Interviewer: The target is a LysR family transcriptional regulator from Pseudomonadota: MLEGVTLNQLRTSIAAVDEGSFSAAGRKLRRARSVVSQTLANLEAQLGVKLFDRSARYPRLTEEGRSLLADARAVADHIDGFKARARAMKEGLEPELAKVLRAKW

The starting antibody Fv, numbered sequentially along each chain, is: VH: EVQLQQSGTVLARPGTSVKMSCKASGYTFTDYDMHWVKQRPGQGLEWIGSIDPGDGETNYKQKFKGKAKLTAVTSASTAYMEVNSLTNEDSAVYYCTREDDIEGLTYWGQGTLVTVSA VL: DIQMTQTTSSLSASLGDRVTIGCRASQDAENNYNWYQQKPDGAVRLLIYYLSNLQSGVPSRFSGSGSGTHFSLTISNLEQEDIGTYFCHQNYEAPLTFGSGTKLEIK

Here is the predicted structure of the unmutated complex.
Amino acid sequence: MLEGVTLNQLRTSIAAVDEGSFSAAGRKLRRARSVVSQTLANLEAQLGVKLFDRSARYPRLTEEGRSLLADARAVADHIDGFKARARAMKEGLEPELAKVLRAKW
Amino acid sequence: EVQLQQSGTVLARPGTSVKMSCKASGYTFTDYDMHWVKQRPGQGLEWIGSIDPGDGETNYKQKFKGKAKLTAVTSASTAYMEVNSLTNEDSAVYYCTREDDIEGLTYWGQGTLVTVSA
Amino acid sequence: DIQMTQTTSSLSASLGDRVTIGCRASQDAENNYNWYQQKPDGAVRLLIYYLSNLQSGVPSRFSGSGSGTHFSLTISNLEQEDIGTYFCHQNYEAPLTFGSGTKLEIK
């Protein structure tokens, strides 16, 4: 079910693609390679589709994976934007942000 | 059959270095990360670090950075660990272990005993 | 870093007993917990991976259970060959870490 999908799973899938291997993704995320592999297998089970073809040493996106990668990146980007807005509000940038939003919206 | 055969016991002097080996067989050496684990006498298991033999990239526990050096020679299907500036605290059994994609640290070598004494 | 705590350092039991060894992680490792057996000669064997999965070739009298940060290894019908030290382990986050071990002796 999609309700079980986590941001960690999405970020792990993005890292596996961007770093070029599960081992390299693990180094970036401070996770063992086996955890990267297991995290992605769990994501695939929850989605009901395979995102990665693991038949070769370097995993590759399936057709379904390519279709969903852009969506995964968009979700991650939106979460980062949400956090950045909250940080700006806490650090006293609210007047500046409100001024910009008023001018441009 | 997957096997990890480690080099034999080392008796070493303080201040020297030791380089031990882990020869892998029964699988494609570059397909799996190799990890190293330390066990001092009467104590538990302590992770040292890992190497991806496909690209030579390593990951170390902070206390072992600069102390241990992990390398791999793909043509010999052999991983190596060098421990420098030996002290009594380096007296231990050192294991190599292969990380499998699902199971984690699955296959273990028999261990290499290193004894450091004056 | 994730610390693994085994509160029992040694355990003595009789053949045929059921024993349980507990472990606690300082942070939730999303079920990425393994159990290892170290025989008296030093040989290390994977017993349980990902909290509760039995490794191939390991007798079914071994089982793992738990959730979150609290989990355990159970050995039913204890046999002489089960003598050794048992370590819990997390492989979720580097540095990978192990519990301090529980030494199992047969009376």

All structures and binding effects here are computed predictions, not experimental measurements.

What does heavy Y32V+I102Y do? Y32 grazes target R33, and I102 grazes target S34, S37 and Q38.

Designer: Predicted binding is essentially unchanged, so the start remains the reference. Y102 packs against target S37, Q38 and A41, without evident net benefit.

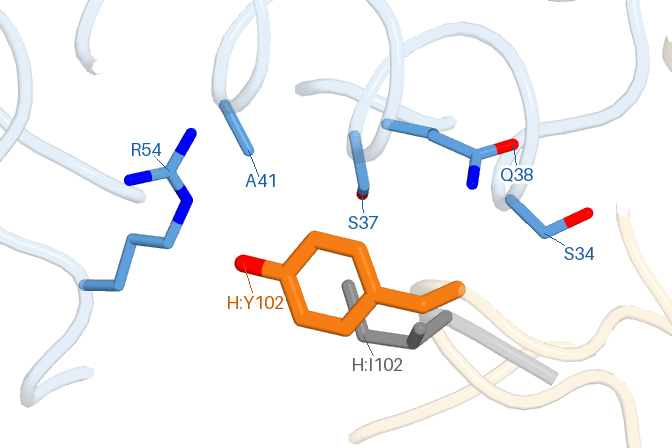
Heavy I102Y near target S37, Q38 and A41, with the old side chain gray, the new orange and the target blue. In every panel, a dashed line is a polar contact in that particular model; some don't hold up in repeat predictions, and the text doesn't count them.

Interviewer: And heavy D101N+I102T, where D101 forms a salt bridge with target R33?

Designer: Again, predicted binding holds level. Both new side chains only brush the target, so that bridge seems dispensable here.

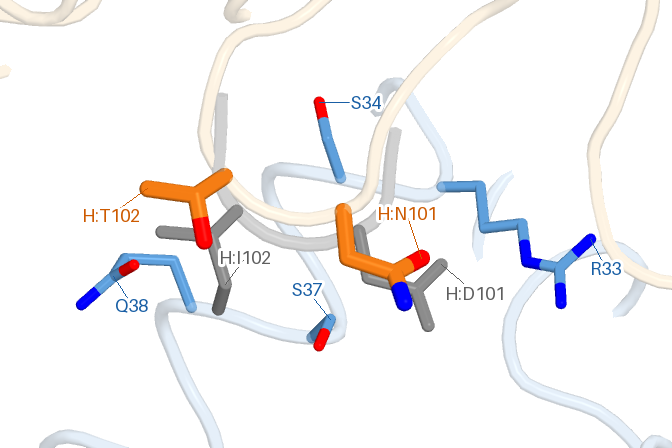
Heavy D101N+I102T beside target R33, S34, S37 and Q38.

Interviewer: Take heavy G54D+E57T with light Y92D. G54 has no steady contact, E57 lies against target R27, and Y92 hydrogen-bonds to target R31 and touches V35.

Designer: This design is predicted to weaken binding. No reliable pose emerges, leaving the cause unclear.

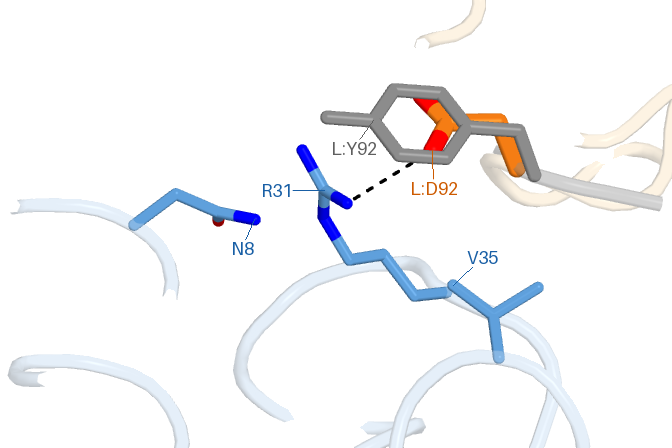
Light Y92D near target R31 and V35.

Interviewer: What about heavy D52W+E57K with light E93D? D52 touches target S23 and pairs with target R57, while E93 pairs with target R31.

Designer: They are predicted to strengthen binding, and become the reference. W52 covers target S21, S23 and Y58, K57 rests on R27, and D93 keeps the R31 bridge. Broad aromatic packing may outweigh the salt bridges lost at heavy 52 and light D1, though no substitution is isolated.

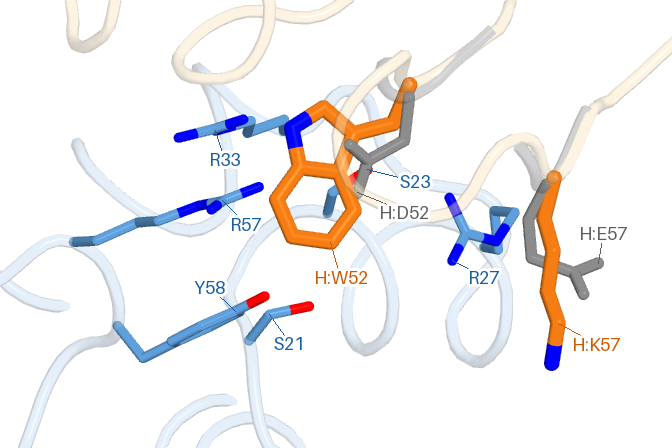
Heavy D52W+E57K among target S21, S23, R27, R57 and Y58.

Interviewer: How about heavy D55H+K57R+G104W? D55 bridges to target R27, K57 leans on it, and G104 skims target S34.

Designer: They are predicted to weaken binding sharply, with no dependable pose. Losing the acid beside R27, or crowding from tryptophan, could be responsible.

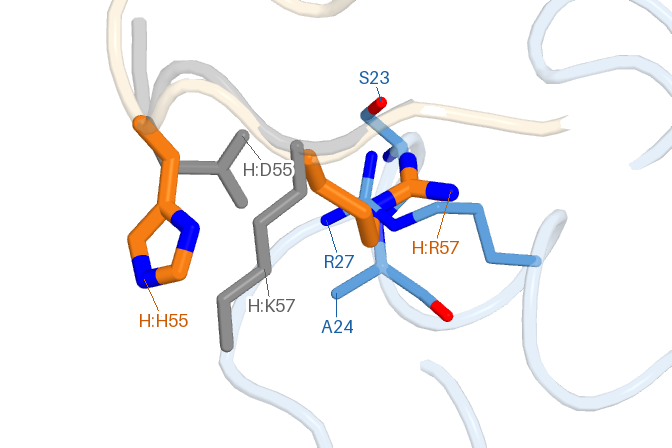
Heavy D55H+K57R near target R27, overlaid on the reference pose.

Interviewer: Consider heavy D33E with light Y92R. D33 hydrogen-bonds to target S23 and bridges to target R33; Y92 contacts target R31 and V35.

Designer: The pair is predicted to weaken binding greatly, and its placement is uncertain. Glutamate keeps the charge but may be too long for aspartate's contacts.

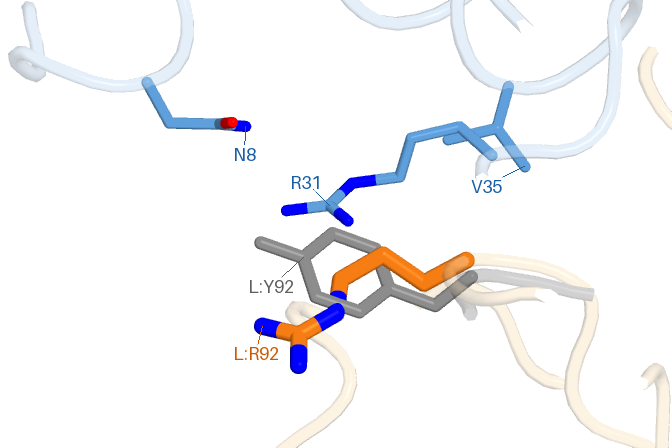
Light Y92R near target R31 and V35, overlaid on the reference pose.

Interviewer: And light D93M+A94Y? D93 pairs with target R31, and A94 holds target R30 through backbone hydrogen bonds and packing.

Designer: This is predicted to strengthen binding and is carried forward. M93 packs against R31, while Y94 keeps the backbone bonds and spreads across target R30, R31 and A32. Covering this loop plausibly repays the lost salt bridge.

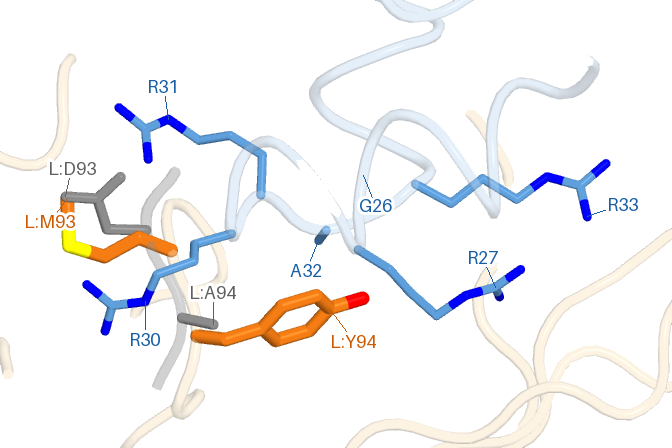
Light D93M+A94Y against target R30, R31 and A32.

Interviewer: What of heavy D33N+G104A with light Y94W, changing the residues at target S23 and R33, near S34, and on that loop?

Designer: They are predicted to weaken binding severely, with no trustworthy pose. Asparagine cannot form D33's salt bridge, though the added bulk elsewhere may also matter.

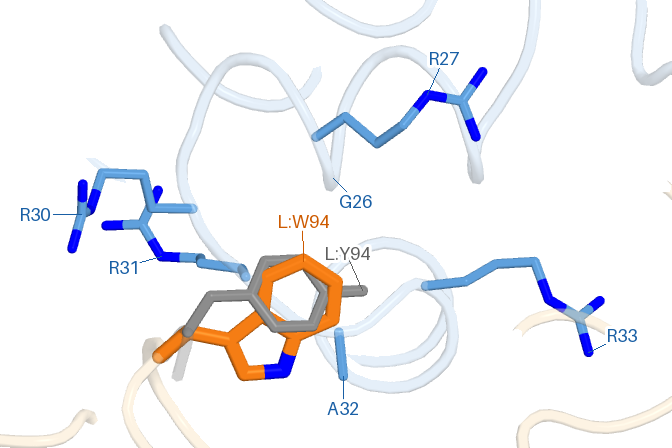
Light Y94W by target R30, R31 and A32.

Interviewer: Heavy D33W+D101E alters both aspartates paired with target R33. What follows?

Designer: A large predicted weakening, without a settled pose. Tryptophan probably suits the polar site at heavy 33 poorly.

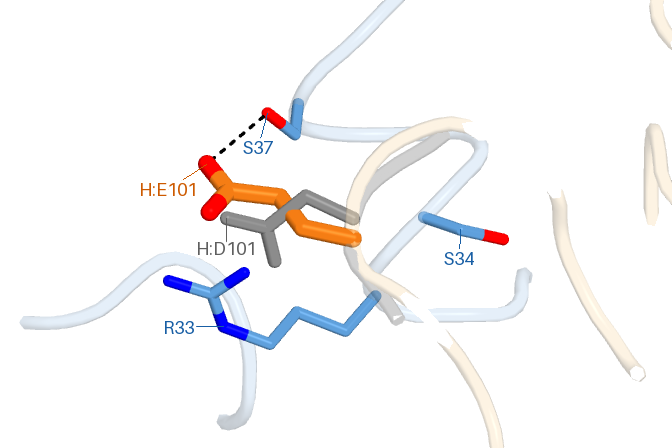
Heavy D101E near target R33, S34 and S37.

Interviewer: Now heavy I102P with light Y92R. I102 brushes target S34 and Q38, and Y92 still contacts target R31 and V35.

Designer: Together they are predicted to strengthen binding, giving a new reference. P102 packs against Q38, light Y50 gains a hydrogen bond to target N42, and light N91 a backbone bond to target A32. R92 sits near the like-charged R31, so the benefit may come from proline stiffening its loop, or from those neighboring contacts. It also points to D33E as the earlier problem.

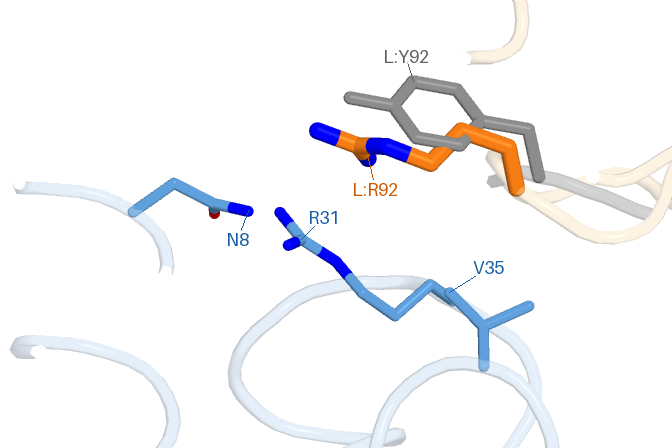
Light Y92R beside target R31 and V35.

Interviewer: What about heavy D33E with light R92K, at target S23 and R33 and beside target R31, respectively?

Designer: They are predicted to weaken binding drastically, leaving no credible pose. Both charges are preserved, which again suggests that geometry matters at heavy 33.

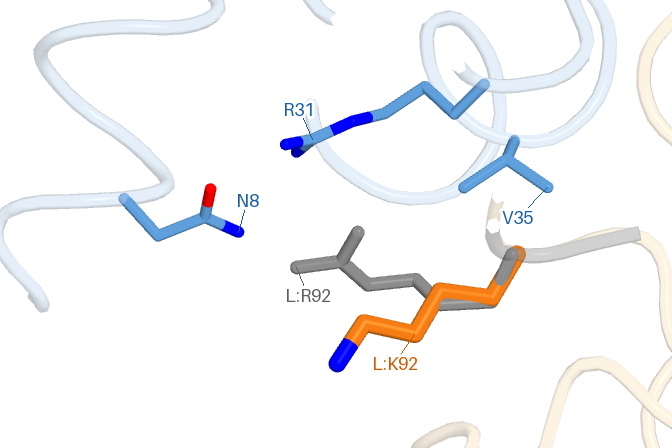
Light R92K near target R31, overlaid on the reference pose.

Interviewer: And heavy K57E with light M93S? K57 rests on target R27, while M93 now only skims target R30 and R31.

Designer: This is predicted to weaken binding heavily. An acid near R27 looks attractive, but without a reliable pose the loss goes unexplained.

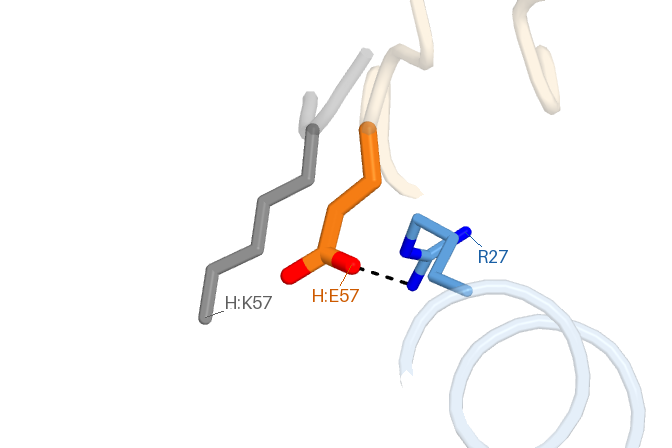
Heavy K57E beside target R27.

Interviewer: How does heavy K57R+D101Q fare? K57 touches target R27; D101 bridges to target R33 and touches S37.

Designer: It is predicted to weaken binding markedly. Heavy R57 still meets R27, and Q101 trades the bridge for a hydrogen bond to S37. Light N91 loses its hold on target A32 and S34, which may matter more, since D101N was tolerated earlier.

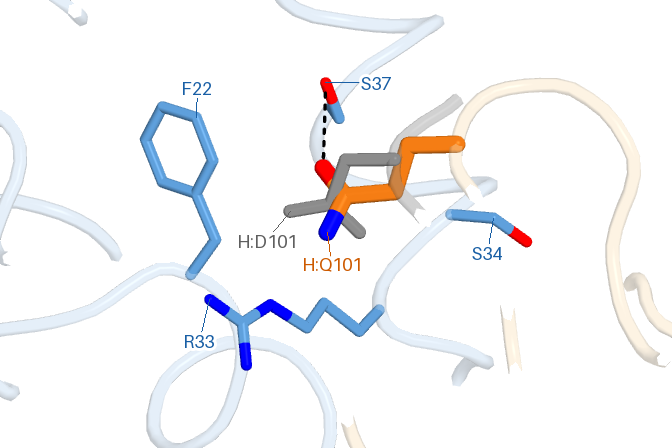
Heavy D101Q near target R33, S34 and S37.

Interviewer: Take heavy P102H with light Y50S+R92D. P102 and Y50 pack against target Q38, Y50 bonds to target N42, and R92 neighbors target R31.

Designer: The combination is predicted to weaken binding. H102 hydrogen-bonds to Q38 and D92 bridges to R31, but S50 loses steady contact and light N91 leaves target A32 and V35. Those losses apparently outweigh better charge matching.

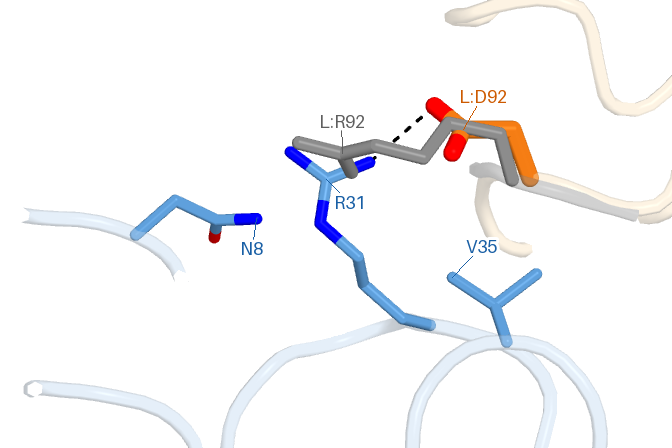
Light R92D beside target R31 and V35.

Interviewer: And heavy Y32E with light R92S+L96F? Y32 grazes target R33, R92 neighbors target R31, and L96 grazes target A32.

Designer: Predicted binding is about the same, and the reference stays. E32 bridges to R33, S92 hydrogen-bonds to R31 and A32, and F96 packs against A32. Heavy D31, D33 and E99 give up some R33 contacts, perhaps cancelling the gains.

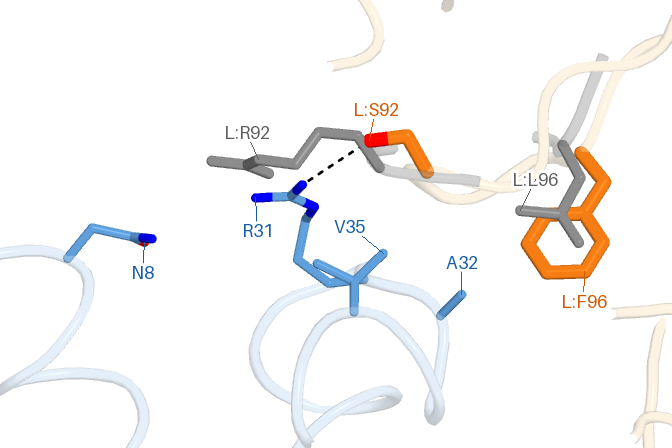
Light R92S+L96F near target R31, A32 and V35.

Interviewer: What about light N91D+M93S? N91 bonds to target A32 and S34 and touches V35; M93 skims target R30 and R31.

Designer: They are predicted to weaken binding steeply, with no convincing pose. A charge may disrupt N91's hydrogen bonding, but M93S appears in another large loss and is equally suspect.

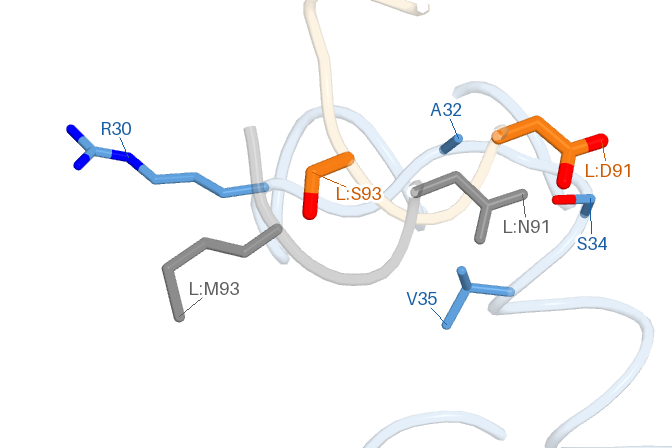
Light N91D+M93S near target R30, A32, S34 and V35.

Interviewer: Consider heavy T30W+G54F+T58D. T30 has no steady contact now, G54 brushes target Y58, and T58 brushes target R27.

Designer: This is predicted to weaken binding. W30 and F54 reach target R57, and F54 meets Y58, but heavy W52 loses Y58 and heavy D101 its salt bridge. The new rings may displace existing contacts.

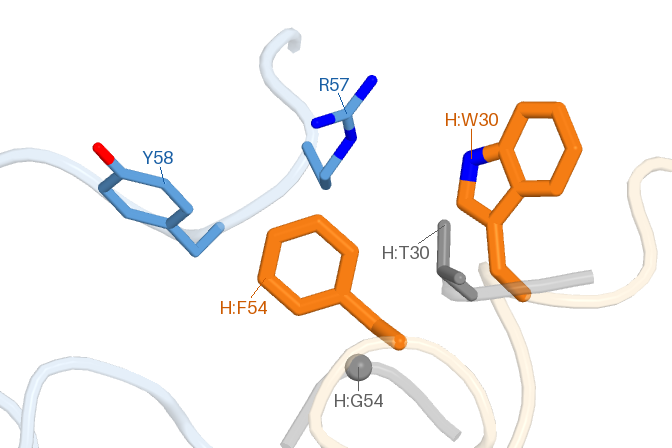
Heavy T30W+G54F by target R57 and Y58.

Interviewer: And heavy D33F with light R92Y, replacing the partner of target S23 and R33 and the neighbor of target R31?

Designer: They are predicted to weaken binding profoundly, and no pose is dependable. Earlier references carried Y92, so losing D33's polar contacts is the likelier cause.

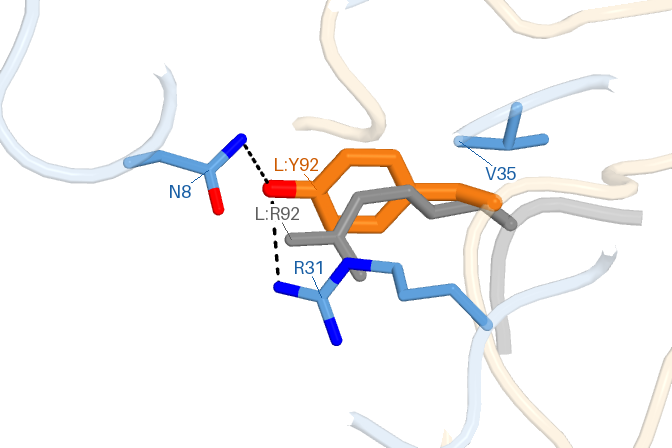
Light R92Y near target R31 and V35.

Interviewer: Which design is best overall?

Designer: The one carrying heavy D52W+E57K+I102P and light Y92R+E93M+A94Y. It is predicted to bind far more strongly than the start, with moderate confidence in its interface: VH: EVQLQQSGTVLARPGTSVKMSCKASGYTFTDYDMHWVKQRPGQGLEWIGSIWPGDGKTNYKQKFKGKAKLTAVTSASTAYMEVNSLTNEDSAVYYCTREDDPEGLTYWGQGTLVTVSA VL: DIQMTQTTSSLSASLGDRVTIGCRASQDAENNYNWYQQKPDGAVRLLIYYLSNLQSGVPSRFSGSGSGTHFSLTISNLEQEDIGTYFCHQNRMYPLTFGSGTKLEIK

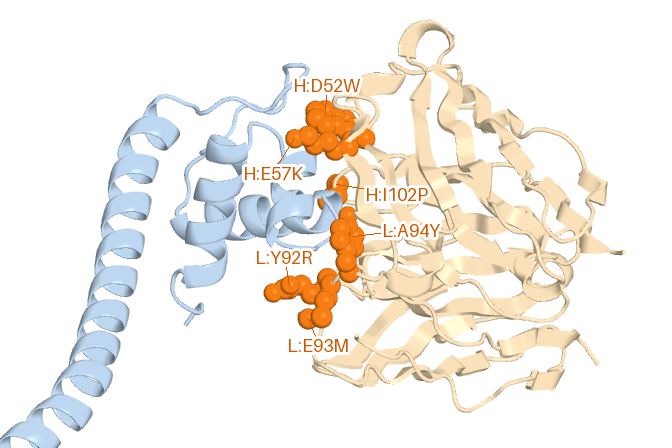
The final complex, with the target pale blue, the binder pale orange and changed side chains as orange spheres.

Interviewer: What does this target want from a binder?

Designer: The predictions favor acids at selected sites on its arginine-rich surface: heavy D33 at target S23 and R33, heavy D55 at R27, and heavy E99 along A32 to S34. Every design replacing D33 loses heavily, though each includes other substitutions.

They also favor aromatic packing, with heavy W52 over target S21, S23 and Y58, light Y94 on R30 to A32, and light Y50 at Q38 and N42. Neutral light N91 supplies hydrogen bonds. Heavy K57, heavy P102 and light M93 belong to the favored combinations, while light 92 accepts varied side chains.

Avoid replacing heavy D33, even with glutamate, and be wary of heavy K57R, light M93S and extra rings crowding heavy W52. Additional salt bridges or packing offer little predicted benefit when they unsettle these contacts.